The target is a ProQ/FINO family protein from Betaproteobacteria.

Target sequence: MKPNTETALGAALKSAVQSLSKKKQTEMIADHVYSKFDVFRQFRPLALGIHESLIAALPQFDSTLISRVVANHCRKPRYVKSLARGGKRFDLANKPVGEVSAEEKKAAEQMSAPKPAPAPADAAPAEPAGDAAE

Starting nanobody binder, numbered sequentially along the chain: EVQLVESGGGVVQPGGSLRLSCAASGFISRLDMMYWYRQAAGIERELIASIFAGTPPEYADSVKGRFTISRDNSENTMYLQMNSLRAEDTGLYYCVKEGFNPYTNTIGPDVWGQGTLVTVSS

This is the structural model for those sequences.
């Protein structure tokens, strides 16, 4: 018999990790992802289905917490700005494997516009503050 | 297109309990994150609970140990069980579906219900 000691060791490690708080587990997963994968550190647009690739690559971690880590990463302003720039999508090996669609780029531009455009020089800067002065 | 309708709000005494429901009309993916937010008068909306299929829920510190988010087997109804209610829990409670697509990794507008009012007063 050829015992799969890494699988058995992997199961024991997974069990030990799962005894930690979910906050700790999420932090461990995020730290691991950022340490291992340039595409995450660089905040490049991620390939379609990247969470499935991460789950396969990180069997020691809970698959649903991995998906949450990806979602948290993708909500960060740096990532949203990368979608707003558009261009290629990248896989876990940091290799280009697709493109950000025009619709995705446009949606990200709306979400990532943190600075209000100052009024043009000739526009009365009706900084209306949104208040209805009636 | 998905619509969310909250129910179960009302007036309750301090220390009491309420159970809020959020019914979805339309398609909700198992991979969509769902949230409860609340808003007291004059304050920004506060995220108080989140649930993602197959994961333990997360809670704001202000409600930990008192509130429990859950999702039924039909996947189209989410609940918030609120125990040991306090005056500070008074507000409009919103059910929210994430605007994130987990396959495309793209952000869009979250889907919000109209809210259900919870008033905690003696």
């Amino acid at each position: 018999m050829k015992p799969n000691t890494e699988t058995a060791l992997g199961a024991a490690l997974k069990s030990a990790v799962q005894s930690l708080s979910k906050k700790k587990q999420t932090e461990m997963i995020a730290d691991h992802v950022y340490s291992k994968f340039d595409v995450f550190r660089q905040f490049r647009p991620l390939a379609l289905g990247i969470h499935e690739s991460l789950i396969a690559a990180l069997p020691q971690f809970d698959s649903t917490l991995i998906s949450r880590v990806v979602a948290n990463h993708c909500r960060k302003p740096r990532y949203v700005k990368s979608l707003a720039r558009g261009g290629k999508r990248f896989d876990l090996a940091n290799k280009p494997v697709g493109e950000v669609s025009a619709e995705e780029k446009k949606a990200a531009e709306q979400m990532s516009a943190p600075k209000p455009a100052p009024a043009p020089a000739d526009a009365a800067p009706a900084e209306p503050a949104g208040d209805a002065a009636e | 297109e998905v619509q969310l309708v909250e129910s179960g709000g009302g007036v309750v005494q301090p220390g009491g309990s309420l159970r809020l429901s959020c019914a979805a009309s339309g398609f909700i993916s198992r991979l969509d994150m769902m949230y409860w937010y609340r808003q007291a008068a004059g304050i920004e909306r506060e995220l108080i609970a989140s649930i993602f299929a197959g994961t333990p829920p997360e809670y704001a510190d202000s409600v930990k140990g008192r509130f429990t988010i859950s999702r039924d087997n039909s996947e189209n109804t989410m609940y918030l069980q609120m125990n040991s209610l306090r005056a500070e829990d008074t507000g409009l409670y919103y059910c929210v579906k994430e605007g994130f697509n987990p396959y495309t990794n793209t952000i869009g507008p979250d889907v919000w219900g109209q809210g259900t009012l919870v008033t905690v007063s003696s």

All structures and outcomes here come from computation, not from experiment.

## Variant 1: T106S

Scored T106S. Verdict: a large predicted loss. Binder T106, in CDR3, rests against target L83 and E104, and with serine the complex cannot be placed reliably. Serine keeps the hydroxyl but lacks the methyl, so the branched shape probably matters. The starting nanobody remains the working design.

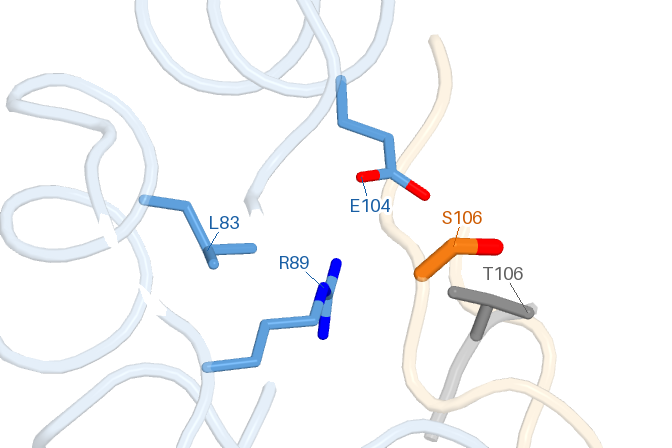
T106S, with the old side chain gray, the new one orange, and target L83, R89 and E104 blue. Throughout, dashed lines are the polar contacts of just the one model drawn; the text counts only contacts that most of the models share.

## Variant 2: N105P

The computed binding call for N105P is a loss. Binder N105 hydrogen-bonds to the backbone of target A47 and lies against C74 and Y79. Proline cannot donate a hydrogen bond and restricts the loop, which may explain why no dependable pose emerges.

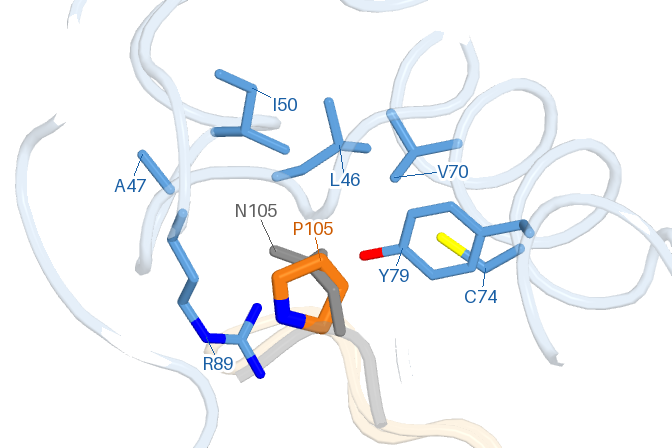
N105P beside target A47, C74 and Y79.

## Variant 3: Y103S

With Y103S applied, predicted binding is greatly reduced. Binder Y103 leans on target H51 and forms a backbone-to-backbone hydrogen bond with G49. Serine could keep that bond in principle, yet the docking becomes uncertain, suggesting that the ring helps seat the loop.

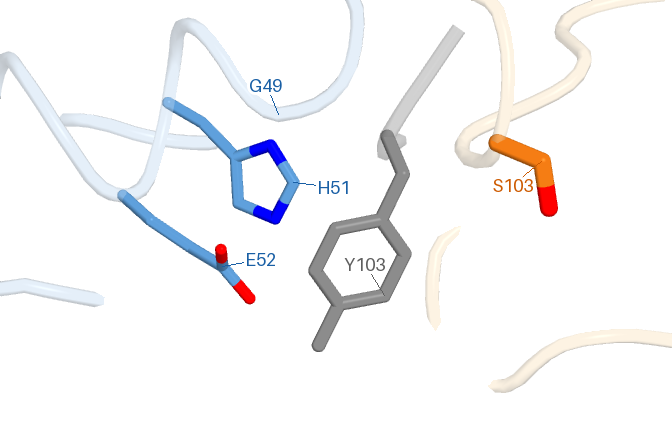
Y103S beside target G49, H51 and E52.

## Variant 4: Y103L/N105R

The Y103L/N105R variant is expected to bind far more weakly than the working design. It gives up the ring against target H51 and the compact amide near A47, and finds no convincing pose. Either mutation could be responsible.

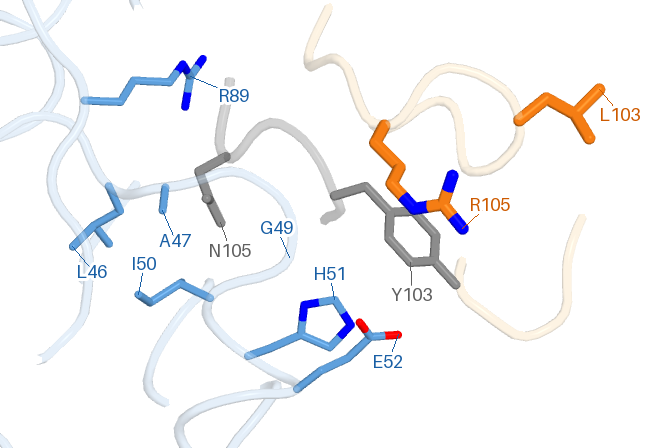
Y103L/N105R laid onto the earlier pose, near target A47, G49 and H51.

## Variant 5: E98F

Scored E98F. Verdict: a large modelled loss. Binder E98, at the base of CDR3, forms a salt bridge with target R75. Phenylalanine yields no reliable placement, plausibly because a bulky neutral ring cannot replace that charge pairing.

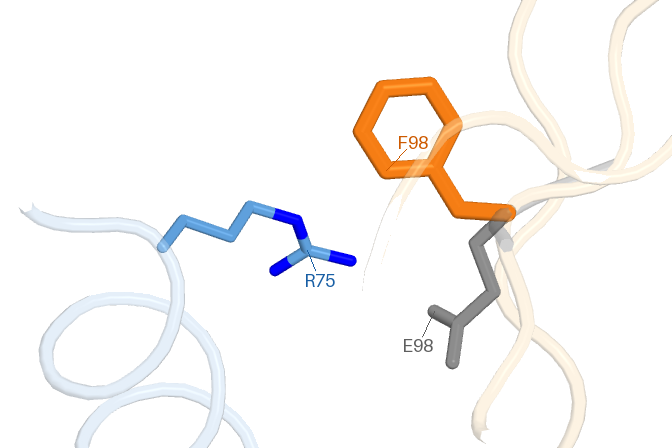
E98F laid onto the earlier pose, near target R75.

## Variant 6: E98S/T106Y

The predicted binding call for E98S/T106Y is a large loss. Serine removes the charge facing target R75, while tyrosine may crowd the space threonine fills by target L83 and E104. The pose is too uncertain to reveal new contacts.

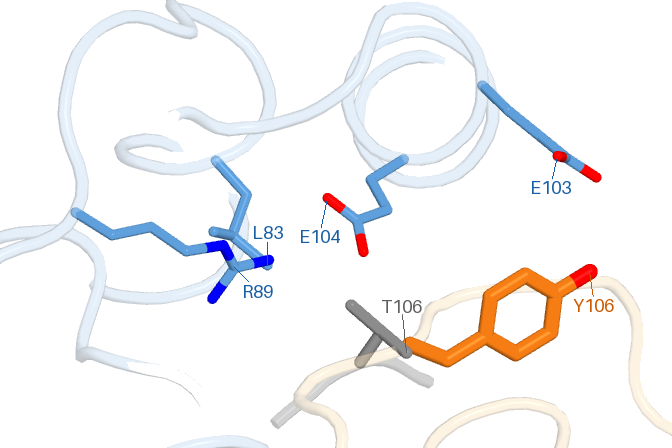
T106Y beside target L83, R89 and E104.

## Variant 7: M33E/N105L

With M33E/N105L applied, computed binding falls sharply, and no clear pose remains. Binder M33, in CDR1, only grazes target R75. Glutamate might complement that arginine, but leucine cannot reproduce the side-chain hydrogen bond to target A47. Their separate effects are unknown.

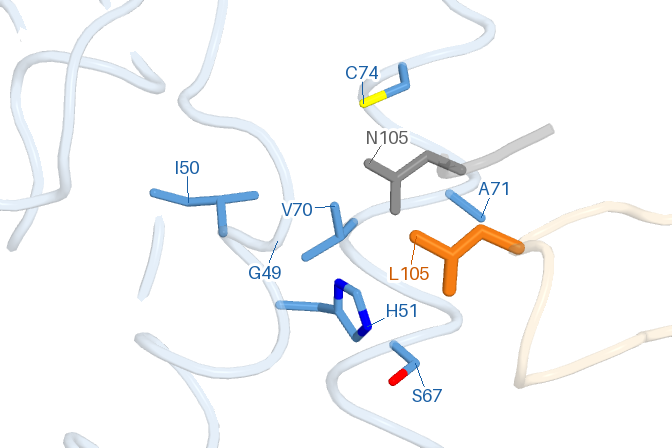
N105L beside target I50, H51, V70 and C74.

## Variant 8: T104R/I107V

The T104R/I107V variant is expected to bind more strongly, and becomes the working design. Binder R104 keeps threonine's packing against target L48 and its backbone hydrogen bond to R89. It adds a salt bridge with target E104, though it also brings positive charge close to R89.

The smaller binder V107 stays against target R75 but releases M111. Elsewhere, binder R45 meets target P120, and the binder N105 backbone hydrogen-bonds to target Y79. The salt bridge is a plausible contributor, but neither mutation is tested alone.

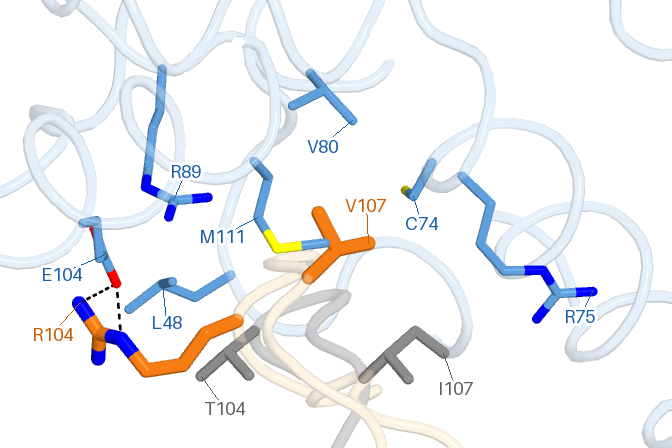
T104R/I107V among target L48, R75, R89, E104 and M111.

## Variant 9: G99N

Scored G99N. Verdict: a predicted gain, carried forward. Binder G99 has no persistent target contact, and asparagine merely brushes target R75. Binder P109 now meets target M111, while binder R45 leaves target P120. Direct contact explains little, so the benefit may lie in the shape of CDR3.

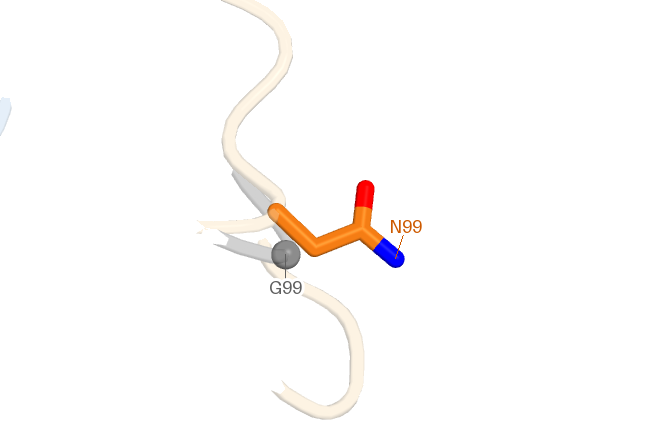
G99N, with no target residue close enough to draw.

## Variant 10: E98R/T106N

The computed binding call for E98R/T106N is a large loss. In the working design, binder E98 pairs with target R68 and R75, whereas R98 only skims M111. The pose shifts, and binder D110 loses its own salt bridge with target R75.

Binder N106 gains hydrogen bonds to target R89 and E104, and CDR1 gains packing, but binder R30 approaches the like charge of target R68. Reversing the charge at position 98 may outweigh the added contacts.

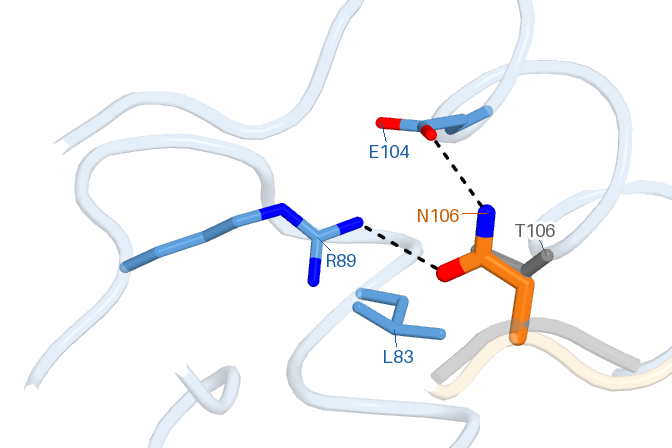
T106N beside target L83, R89 and E104.

## Variant 11: N99I

With N99I applied, modelled binding is much reduced. The faint contact with target R75 disappears and the pose moves, although binder V107 gains packing against target C74 and M111. Glycine and asparagine both adopt backbone angles that isoleucine resists, so loop geometry is a possible cause.

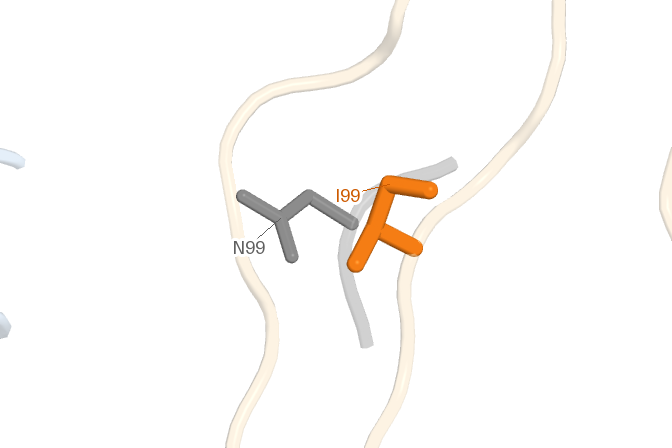
N99I, with no target residue near enough to show.

## Variant 12: M33K/T55I/P102Y

The M33K/T55I/P102Y variant is predicted to bind more strongly, and all three mutations enter the working design. Binder K33 lies against target R68, which methionine only grazes. In CDR2, I55 turns threonine's marginal touch on target L65 into packing against K22 and L65.

Binder Y102 keeps the backbone hydrogen bond to target H51 and adds contact with S67 and A71, small helix residues that could leave room for a ring. The pose shifts. Fuller packing probably helps, but no single mutation can be credited.

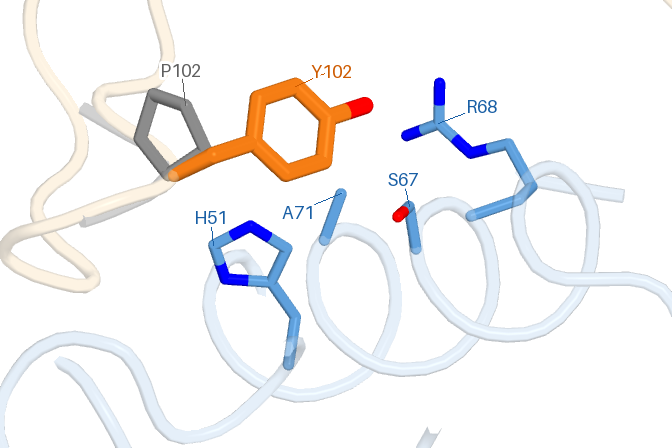
P102Y beside target H51, S67, R68 and A71.

## Variant 13: E98K/F100Y/Y102D

Scored E98K/F100Y/Y102D. Verdict: a large predicted loss. The binder docks differently. Its position 98 trades salt bridges with target R68 and R75 for contact with M111, and its ring at 100 moves from target A71 and C74 to R75 and M111. Binder D102 abandons target H51, S67 and A71 to pair with R75, apparently a poor substitute for the earlier arrangement.

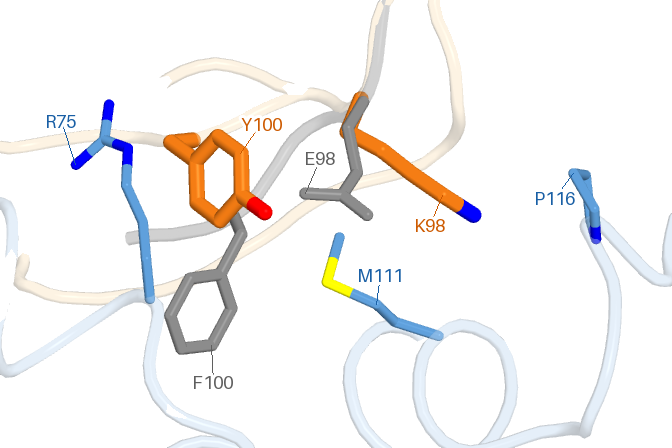
E98K/F100Y near target R75, M111 and P116, with the old binder laid onto the new pose.

## Variant 14: P56N/F100P/N105R

The modelled binding call for P56N/F100P/N105R is a large loss. Binder P56 sits against target K22, F100 covers target A71 and C74, and N105 bonds to target A47. Replacing them together leaves no trustworthy pose, perhaps because CDR2 and CDR3 lose support at once.

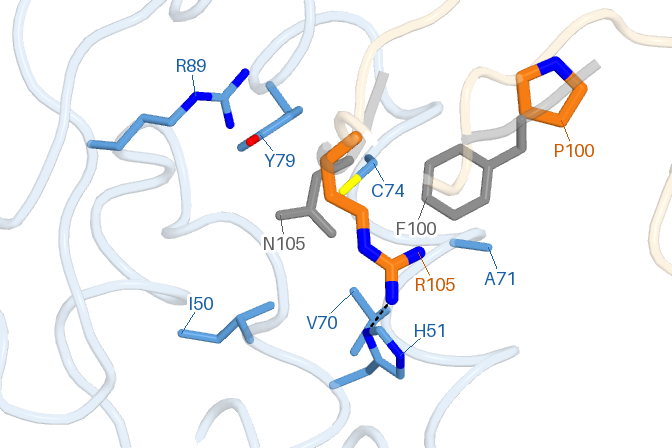
F100P/N105R among target A71, C74, Y79 and R89.

## Variant 15: L31Y/V107L

With L31Y/V107L applied, predicted binding drops steeply. Binder L31 skims target T64, S67 and R68, whereas Y31 presses against T64 and makes a backbone hydrogen bond to R68. Binder L107 keeps target R75 and reaches M111. However, the pose shifts and binder E98 loses its packing against target R75. The extra bulk may displace a better fit.

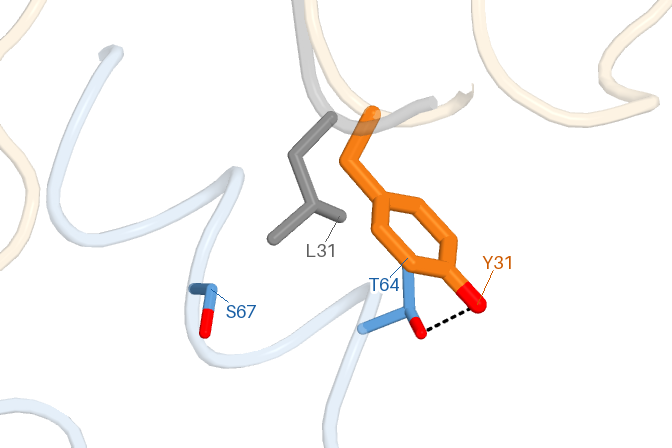
L31Y beside target T64 and S67.

## Variant 16: Y35R/P56R/Y103W

The Y35R/P56R/Y103W variant is expected to bind far more weakly than the working design. Binder W103 retains tyrosine's contacts with target L48 and G49 and adds H51 and E52. Binder R56 loses proline's contact with target K22, possibly through charge repulsion. Position 35 makes no lasting target contact before or after. The loss cannot be assigned to one mutation.

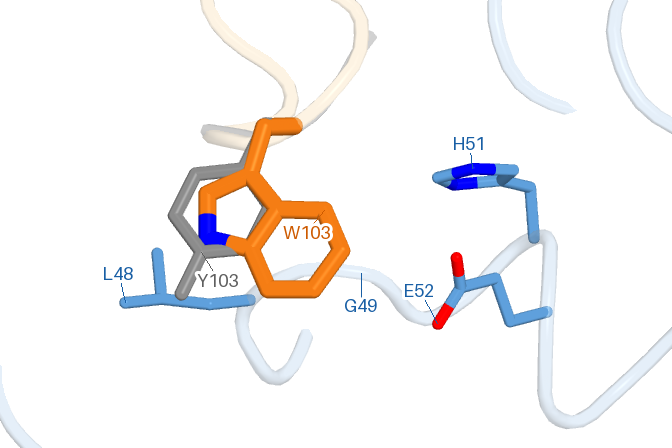
Y103W beside target L48, G49, H51 and E52.

## Variant 17: Y35T

Scored Y35T. Verdict: a computed loss. Neither residue at this CDR1 position consistently touches the target, yet the pose shifts. The contacts do not explain the result, though tyrosine may support the binder's own loops.

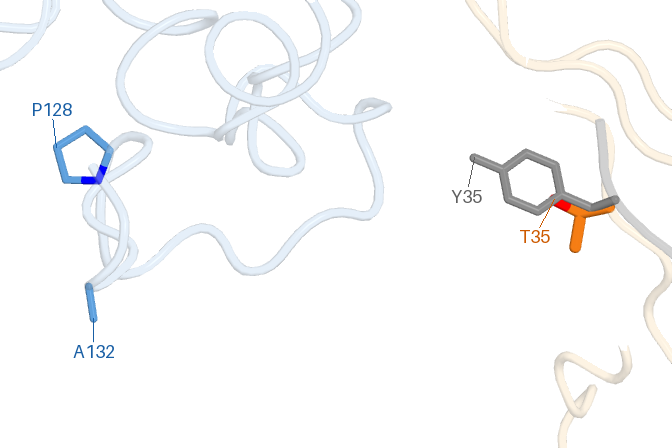
Y35T with target P128 and A132.

## Final design

The best design carries M33K/T55I/G99N/P102Y/T104R/I107V. It is predicted to bind far better than the starting nanobody, with a confidently modelled interface.

Final sequence: EVQLVESGGGVVQPGGSLRLSCAASGFISRLDKMYWYRQAAGIERELIASIFAGIPPEYADSVKGRFTISRDNSENTMYLQMNSLRAEDTGLYYCVKENFNYYRNTVGPDVWGQGTLVTVSS

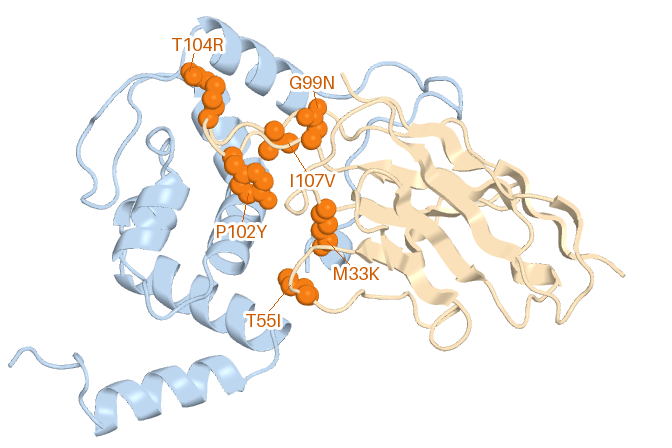
The final complex, with the target pale blue, the binder pale orange and the mutated side chains as orange spheres.

## What this target wants

The predictions favor an interface carried by CDR3, with acidic side chains facing the target's basic helix. Binder E98 pairs with target R68 and R75, and binder D110 also pairs with R75. Aromatic rings at binder 100 and 102 cover target S67, A71 and C74, while binder Y103 sits on the target loop at L48 and G49.

Single mutations support keeping the binder's acid at 98, ring at 103, asparagines at 99 and 105, branched threonine at 106 and tyrosine at 35. Binder R104 facing target E104, V107 against target R75, K33 against target R68 and hydrophobic I55 against target K22 and L65 are favored only in combinations, as is Y102. Binder P56 adds packing against target K22.

The predictions argue against removing or reversing the charge at binder 98, placing isoleucine at 99, trimming 103 or 106 to serine, and replacing the amide at 105. Added contacts are not enough when established ones are lost, particularly around target R75.